# Nanobody mutations against an HTH asnC-type domain-containing protein

The target, an HTH asnC-type domain-containing protein: MAQELDAVDARILDIIQHDAGLSVAEIADRVGLSSSPCWRRIKRMEEAGFITGRVTLLDNNSLGLNFEVMASVKLALPSRENLDAFEQMVQAWPEVIECMTVTGAVDYMIHIITTDMHAYDNFLRDNLLGSALVSDVQSRIVIRVAKRTTALPLDLVEDIKKPASA

The starting nanobody: EVQLVESGGGLVQAGGSLRLSCAASGFTISAAGMGWYRQAPGKQRVVVASINTYGSTFYPDSVKGRFTISRDNAKNTVYLQMNSLKPEDTAVYYCAKGNRYYNPGVHWGQGTQVTVSS

Structure prediction before any mutation:
Amino acid sequence: MAQELDAVDARILDIIQHDAGLSVAEIADRVGLSSSPCWRRIKRMEEAGFITGRVTLLDNNSLGLNFEVMASVKLALPSRENLDAFEQMVQAWPEVIECMTVTGAVDYMIHIITTDMHAYDNFLRDNLLGSALVSDVQSRIVIRVAKRTTALPLDLVEDIKKPASA
Amino acid sequence: EVQLVESGGGLVQAGGSLRLSCAASGFTISAAGMGWYRQAPGKQRVVVASINTYGSTFYPDSVKGRFTISRDNAKNTVYLQMNSLKPEDTAVYYCAKGNRYYNPGVHWGQGTQVTVSS
């Protein structure tokens, strides 16, 4: 952590993580600043790496991407080289939107979206199981998404108002 | 029963080429992903090539451009063409059959020794 954030910075971040389409003037009004100091705070936070990008969020169900799977993956031989090879393959698979190393009995949890069961079966057979790297896959098909958010819980970060004591 | 039998290993000078073969029985190679691994003395077994059922291939950077995996479905055989061989390619090379829904686990051959002299 090379740079400290203050409460106004955190408020700006909270606003923009929920609506990145707001103008600097609109953001400034909400946090009690004029546009110039607001813009400087945003630029500083971008340069410091607290803001990594801006993207449009899409509704996968409305777009026909309705088959969603959380899969656990165990490699046959989980050496550093074989873990790196698997991760490199995953970069080429657009169906995989997240791939995370996890603690416990498996090597990865991966989040997969396809159009339907048949498409998932093809992905599974051709890519995930077909690599000769994977010894086991356990698929957990998502029935319903009860919550999905990109918003980070900024209120949990006590260091934002350093050295605030409460 | 699934069996994989590697052949084609041997001693070769640096810069040379070898072609490894993996004769498969007990399954049709077009229906499974196939791969080649190698294990150098004192090292773990690592992947050097894989090919899925549609023919898409993967190679780690250490061998990309030098090694080529292919298969001949009529002979039920998988190949590894190794070009521009280096002493660090010296290892036992293993053929592997990928996992399927009904055949869990990765199946291995017995291995074939490749030695590259400087």

The site combines two helical stretches of the target, Glu81 to Met89 and Asp121 to Ser131, with the loop around Leu77 and a segment running from Ala132 into a strand at Ser135. The binder meets it with both its framework and its CDR loops. Residues are numbered sequentially along each chain, not by an antibody scheme. All structures and binding changes described here are computed, and none has been checked by experiment.

## 1. G35L

What happens when leucine replaces the binder's Gly35 in CDR1?

G35L underperforms in silico, so the starting design remains the baseline, the best design so far. Gly35 only grazes the target's Ala132, and the leucine variant cannot be placed reliably on the target. There may be too little room for a branched side chain.

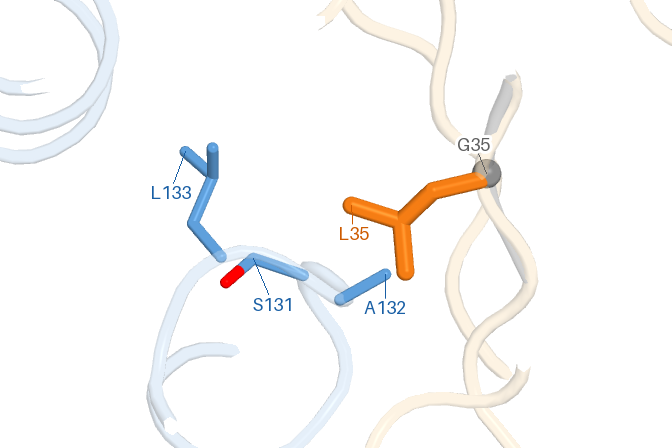
G35L is overlaid on the earlier pose near the target's Ser131, Ala132 and Leu133, with the old residue gray, the new one orange and the target blue. The close-ups each come from a single predicted structure, whose polar contacts are dashed; a bond that most other predictions lack is treated as absent in the text.

## 2. F58P+Y101H

How does the binder fare with proline for Phe58 in CDR2 and histidine for Tyr101 in CDR3?

Predicted affinity falls with F58P+Y101H, and the pair is dropped. Phe58 rests against the target's Ala85, Gln88 and Met89, and Tyr101 against its Leu124 and Arg125. The variant has no dependable binding geometry. Either mutation could disturb this packing, and their effects cannot be separated.

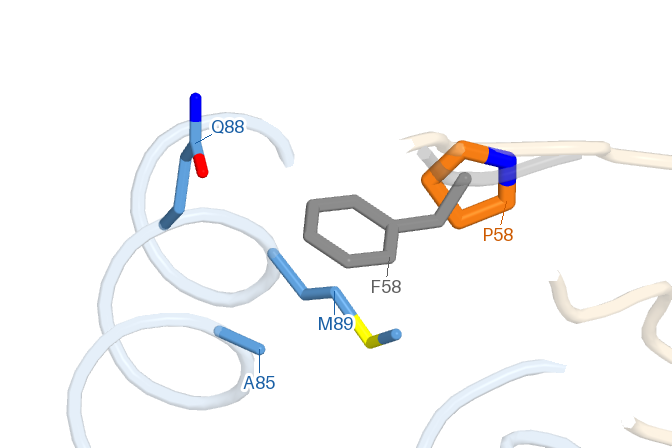
F58P is overlaid on the earlier pose beside the target's Ala85, Gln88 and Met89.

## 3. N99S

What follows from shortening Asn99 in CDR3 to serine?

With N99S the modelled interaction gets much stronger, making this the new baseline. Asn99 lies against the target's Leu129 and hydrogen-bonds to the backbone of its Ser135. Serine keeps that bond, adds one to the Val134 backbone and settles against Ser135. Its shorter reach probably lets the loop fit the target's main chain more closely.

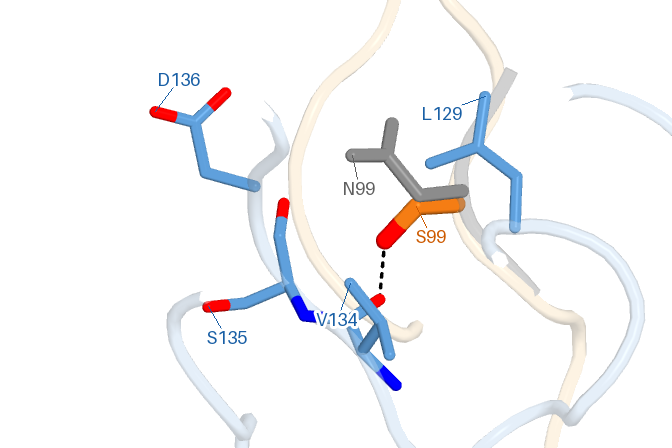
N99S is shown with the target's Leu129, Val134, Ser135 and Asp136.

## 4. F58N

How does asparagine compare with phenylalanine at binder position 58?

F58N is disfavored by the calculation and is not kept. The ring spans the target's Ala85, Gln88 and Met89, whereas asparagine reaches only Met89. A small polar amide seems a poor cover for this helix face.

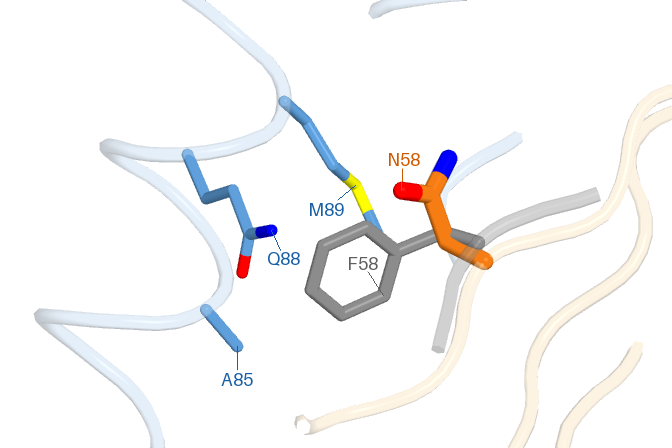
F58N is shown beside the target's Ala85, Gln88 and Met89.

## 5. N52H

What does histidine do in place of Asn52 in CDR2?

N52H underperforms by a wide margin in silico, and the baseline stands. Asn52 hydrogen-bonds to the backbone of the target's Asp126, while the variant's position on the target is uncertain. Histidine can also form hydrogen bonds, but its bulkier ring may not fit the same geometry.

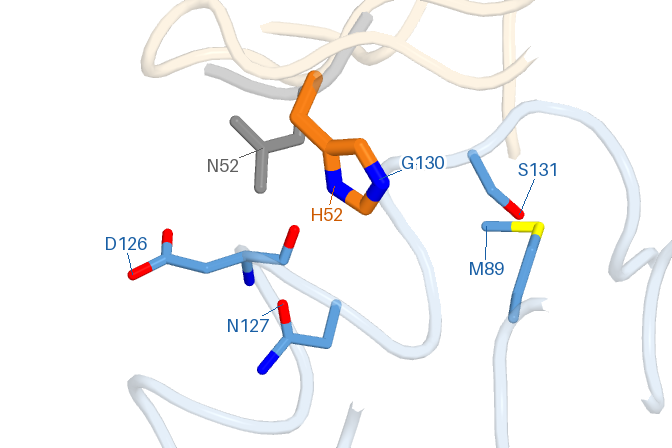
N52H appears with the target's Met89, Asp126, Asn127, Gly130 and Ser131.

## 6. G98D

What is the effect of aspartate at Gly98 in CDR3?

Predicted affinity falls sharply, so G98D is set aside. Gly98 brushes the target's Leu129 and Ala132, and the variant yields no trustworthy arrangement of the complex. Both added bulk and a charge beside nonpolar side chains are plausible costs.

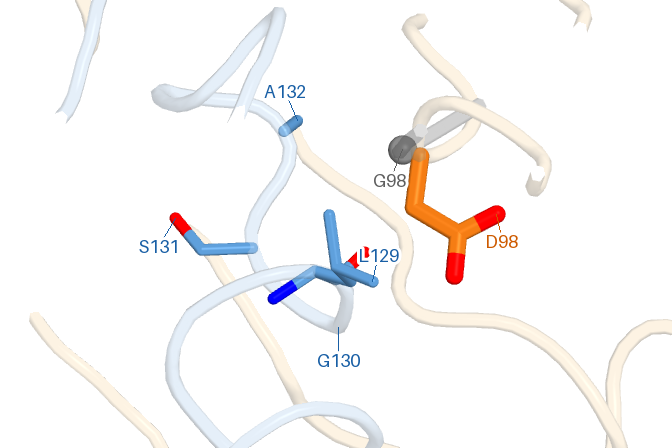
G98D is shown near the target's Leu129, Gly130, Ser131 and Ala132.

## 7. G98A+Y101W

What if the binder's Gly98 becomes alanine while Tyr101 becomes tryptophan?

The modelled interaction gets weaker with G98A+Y101W, and neither is kept. Ala98 presses on the target's Gly130 and Ala132, where glycine makes only light contact with the site. Tyr101 skims the target's Leu129 in this baseline, and tryptophan merely skims Leu124 and Leu129.

Elsewhere, the binder's Tyr54 gains a hydrogen bond to the target's Asp126, and its Pro104 meets the target's Asp136. These added contacts do not explain the decline.

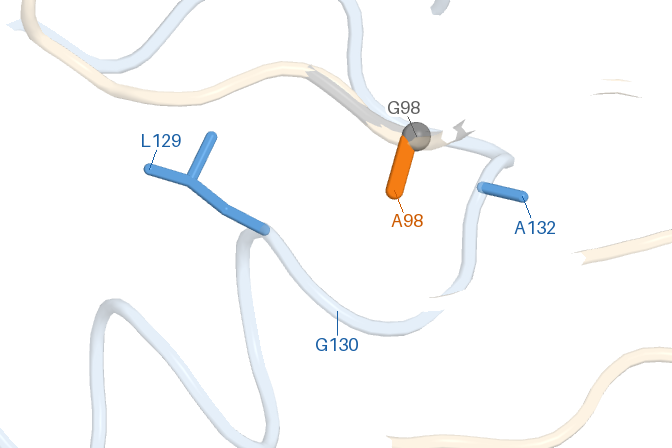
G98A is shown with the target's Leu129, Gly130 and Ala132.

## 8. I29F

How does the design respond to phenylalanine at Ile29 in CDR1?

I29F outperforms the baseline in silico and is carried forward with N99S. Neither side chain keeps contact with the target, so the interface offers no direct explanation. Phenylalanine is common here in antibodies and may support CDR1 by packing inward.

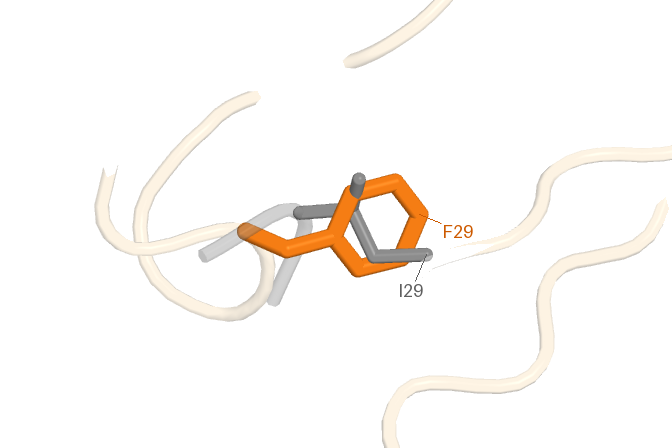
I29F is shown with no target residue close enough to draw.

## 9. R100N+Y102D

What comes of changing Arg100 to asparagine and Tyr102 to aspartate in CDR3?

Predicted affinity rises, and R100N+Y102D joins the baseline. Neither original residue has a lasting target contact at this stage. Asn100 lightly touches the target's Leu129, Asp102 stays clear, and the binder's Tyr101 now packs against Leu129.

In the starting design, Arg100 lies near the target's Arg125, so a less positive loop may ease repulsion. Neither mutation can be credited alone.

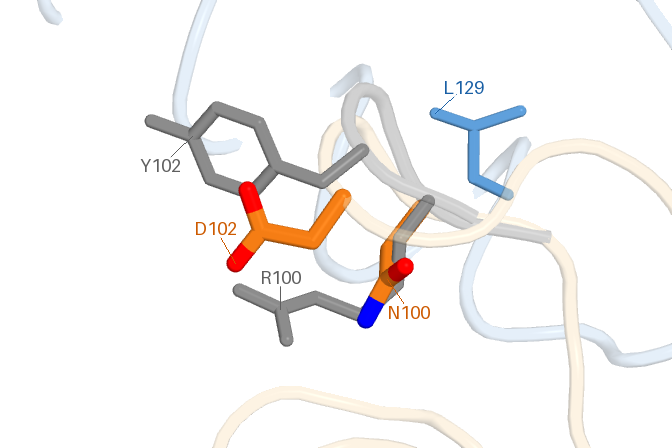
R100N+Y102D is shown with the target's Leu129.

## 10. S50D

How does aspartate serve in place of Ser50 in CDR2?

The calculation disfavors S50D, so serine stays. Ser50 hydrogen-bonds to the backbone of the target's Ser131. Aspartate bonds to Ser131 and the Ala132 backbone, and leans on Met89 and Ser131.

The binder's Val106 also gains contact with the target's Ser135, but Tyr54 loses its bond to the target's Asn127. Burying a charge may cost more than the new contacts return.

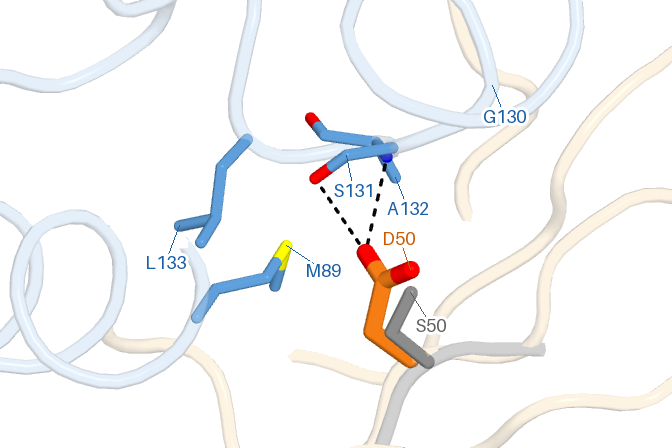
S50D appears among the target's Met89, Gly130, Ser131, Ala132 and Leu133.

## 11. G33Q+Y54N

What results from glutamine at Gly33 in CDR1 together with asparagine at Tyr54 in CDR2?

G33Q+Y54N makes the modelled interaction much weaker and is discarded. Gln33 presses on the target's Gly130, which glycine only grazes. Asn54 loses tyrosine's packing against the target's Asp126 and its bond to Asn127, and the binder's Ser50 lets go of the target's Ser131 backbone.

New contacts from the binder's Tyr37 to the target's Ala132 and Leu133, and from its Asp61 to the target's Gln88, do not compensate. Either mutation could be responsible.

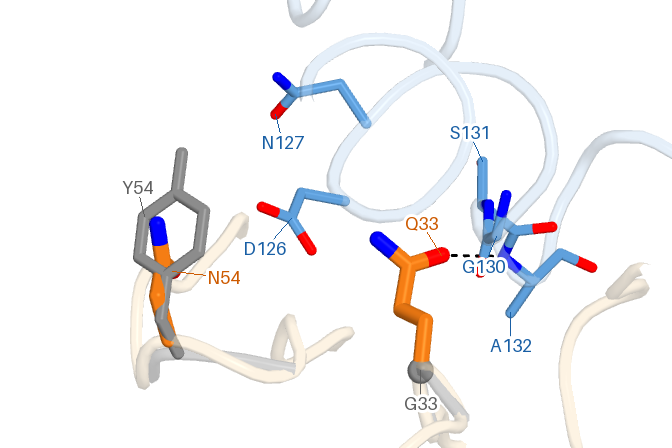
G33Q+Y54N is shown with the target's Asp126, Asn127, Gly130, Ser131 and Ala132.

## 12. S50Q

What happens with uncharged glutamine at binder position 50?

S50Q underperforms heavily in silico, leaving the baseline unchanged. Glutamine touches and hydrogen-bonds to the target's Ser131, replacing serine's bond to that residue's backbone. The binder's Tyr37 and Ser99 gain contacts, but its Tyr54, Tyr101 and Val106 lose theirs with the target's Asn127, Leu124 and Ala76, respectively.

Since aspartate and glutamine both fall short, charge is unlikely to be the whole story. A larger side chain probably shifts the interface.

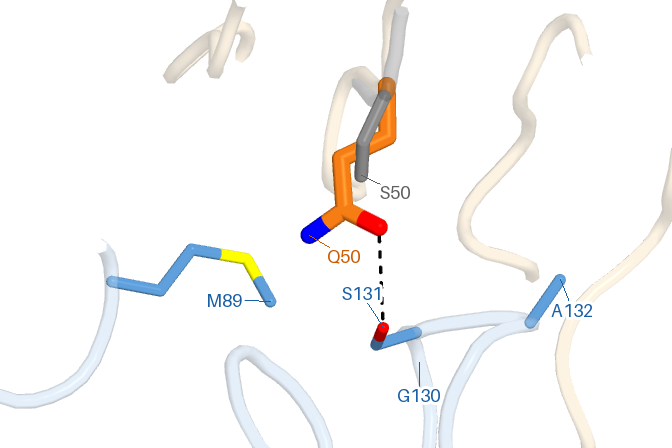
S50Q is shown near the target's Met89, Gly130, Ser131 and Ala132.

## 13. V106I

What does enlarging Val106 in CDR3 to isoleucine do?

V106I leaves predicted affinity about the same, and valine is retained. Valine contacts the target's Ala76, while isoleucine also reaches Ala132, Leu133 and Val134. The extra carbon appears to fit, but the broader contact brings no clear benefit.

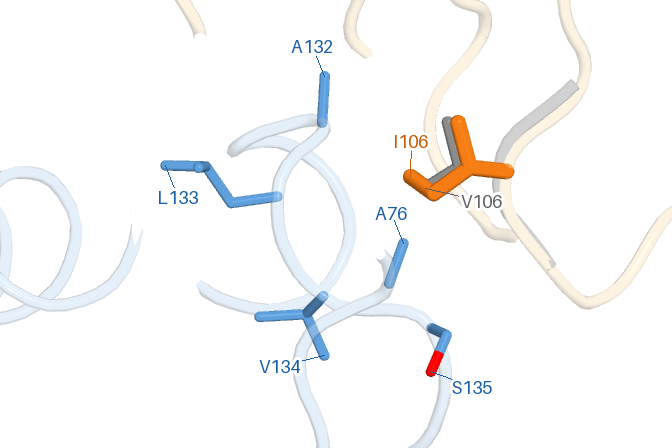
V106I appears with the target's Ala76, Ala132, Leu133, Val134 and Ser135.

## 14. G33V

How does the binder fare with valine at Gly33?

G33V is strongly disfavored by the calculation, so glycine stays. Valine turns a faint touch on the target's Gly130 into packing. Meanwhile, the binder's Thr53 and Tyr54 lose hydrogen bonds to the target's Asp126 and Asn127, and Tyr101 leaves the target's Leu124. A side chain here may wedge the surfaces apart, which would also fit round 11.

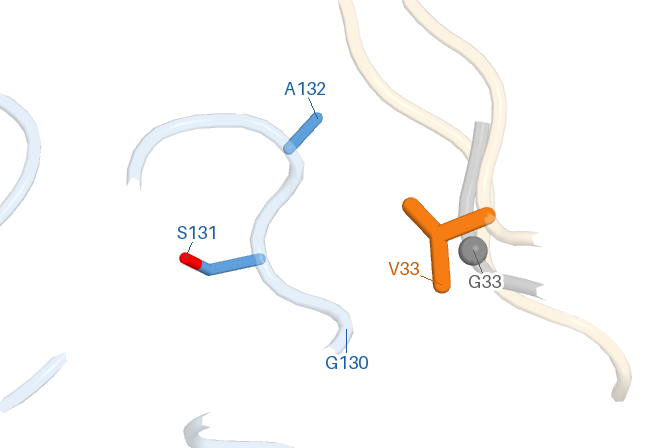
G33V is shown beside the target's Gly130, Ser131 and Ala132.

## 15. I51N+S99W

What if Ile51 in CDR2 becomes asparagine and Ser99 in CDR3 becomes tryptophan?

Predicted affinity falls steeply with I51N+S99W, and both are dropped. Position 51 only brushes the target's Gly130 either way. Trp99 trades the backbone bond at the target's Ser135 for packing against Arg125 and Leu129, and the binder's Thr53, Tyr54 and Tyr101 lose the same contacts as in round 14.

The large ring may displace the binder, or asparagine may unsettle a normally buried position; this round cannot tell which.

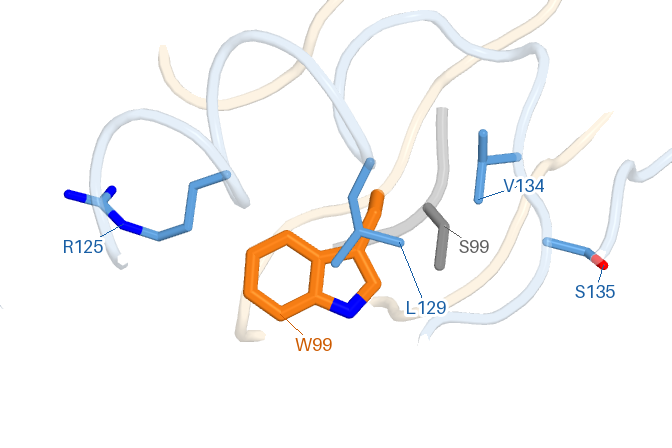
S99W is shown with the target's Arg125, Leu129, Val134 and Ser135.

## 16. Y54S

What follows from trimming the binder's Tyr54 to serine?

Y54S performs about as well as the baseline in silico, and tyrosine is kept. Tyr54 lies against the target's Asp126 and hydrogen-bonds to Asn127, whereas serine scarcely reaches Asp126. Those tyrosine contacts thus seem dispensable. This casts suspicion on G33Q in round 11, although Y54N is never tested alone.

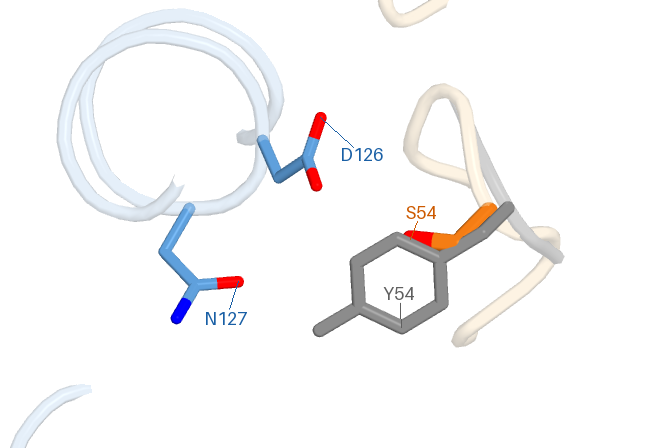
Y54S is shown beside the target's Asp126 and Asn127.

## What this target wants from a binder

The best design overall carries I29F+N99S+R100N+Y102D and far outperforms the start in silico: EVQLVESGGGLVQAGGSLRLSCAASGFTFSAAGMGWYRQAPGKQRVVVASINTYGSTFYPDSVKGRFTISRDNAKNTVYLQMNSLKPEDTAVYYCAKGSNYDNPGVHWGQGTQVTVSS

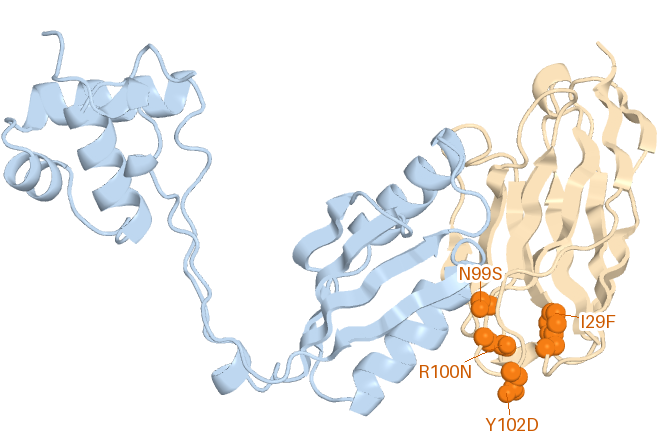
The final complex shows the target in pale blue and the binder in pale orange, with side chains that differ from the start as orange spheres.

In the predicted complex, the binder's Tyr37, Arg45, Val47 and Trp108 cover the target's Leu77 and Leu133, while the backbone at binder positions 45 and 47 bonds to the target's Asn82. These framework positions are never varied, so their importance is inferred from contacts alone. The binder's Asn52 and Thr53 hydrogen-bond around the target's Asp126, and its Tyr101 bonds to the target's Asp121 while lying along that helix.

The predictions favor serine at binder positions 50 and 99 and asparagine at 52, all compact groups that bond to the target's backbone. They also favor phenylalanine at 58 to cover a helix face, phenylalanine at 29 away from the interface, and Asn100 with Asp102 as a pair. Position 54 tolerates serine, and 106 tolerates isoleucine.

They disfavor larger residues at binder positions 50 and 52, loss of the ring at 58, and every tested variant that replaces Gly33, Gly35 or Gly98. Opposite the target's Leu129 to Ala132, the calculation prefers small residues, even where larger ones make more contacts.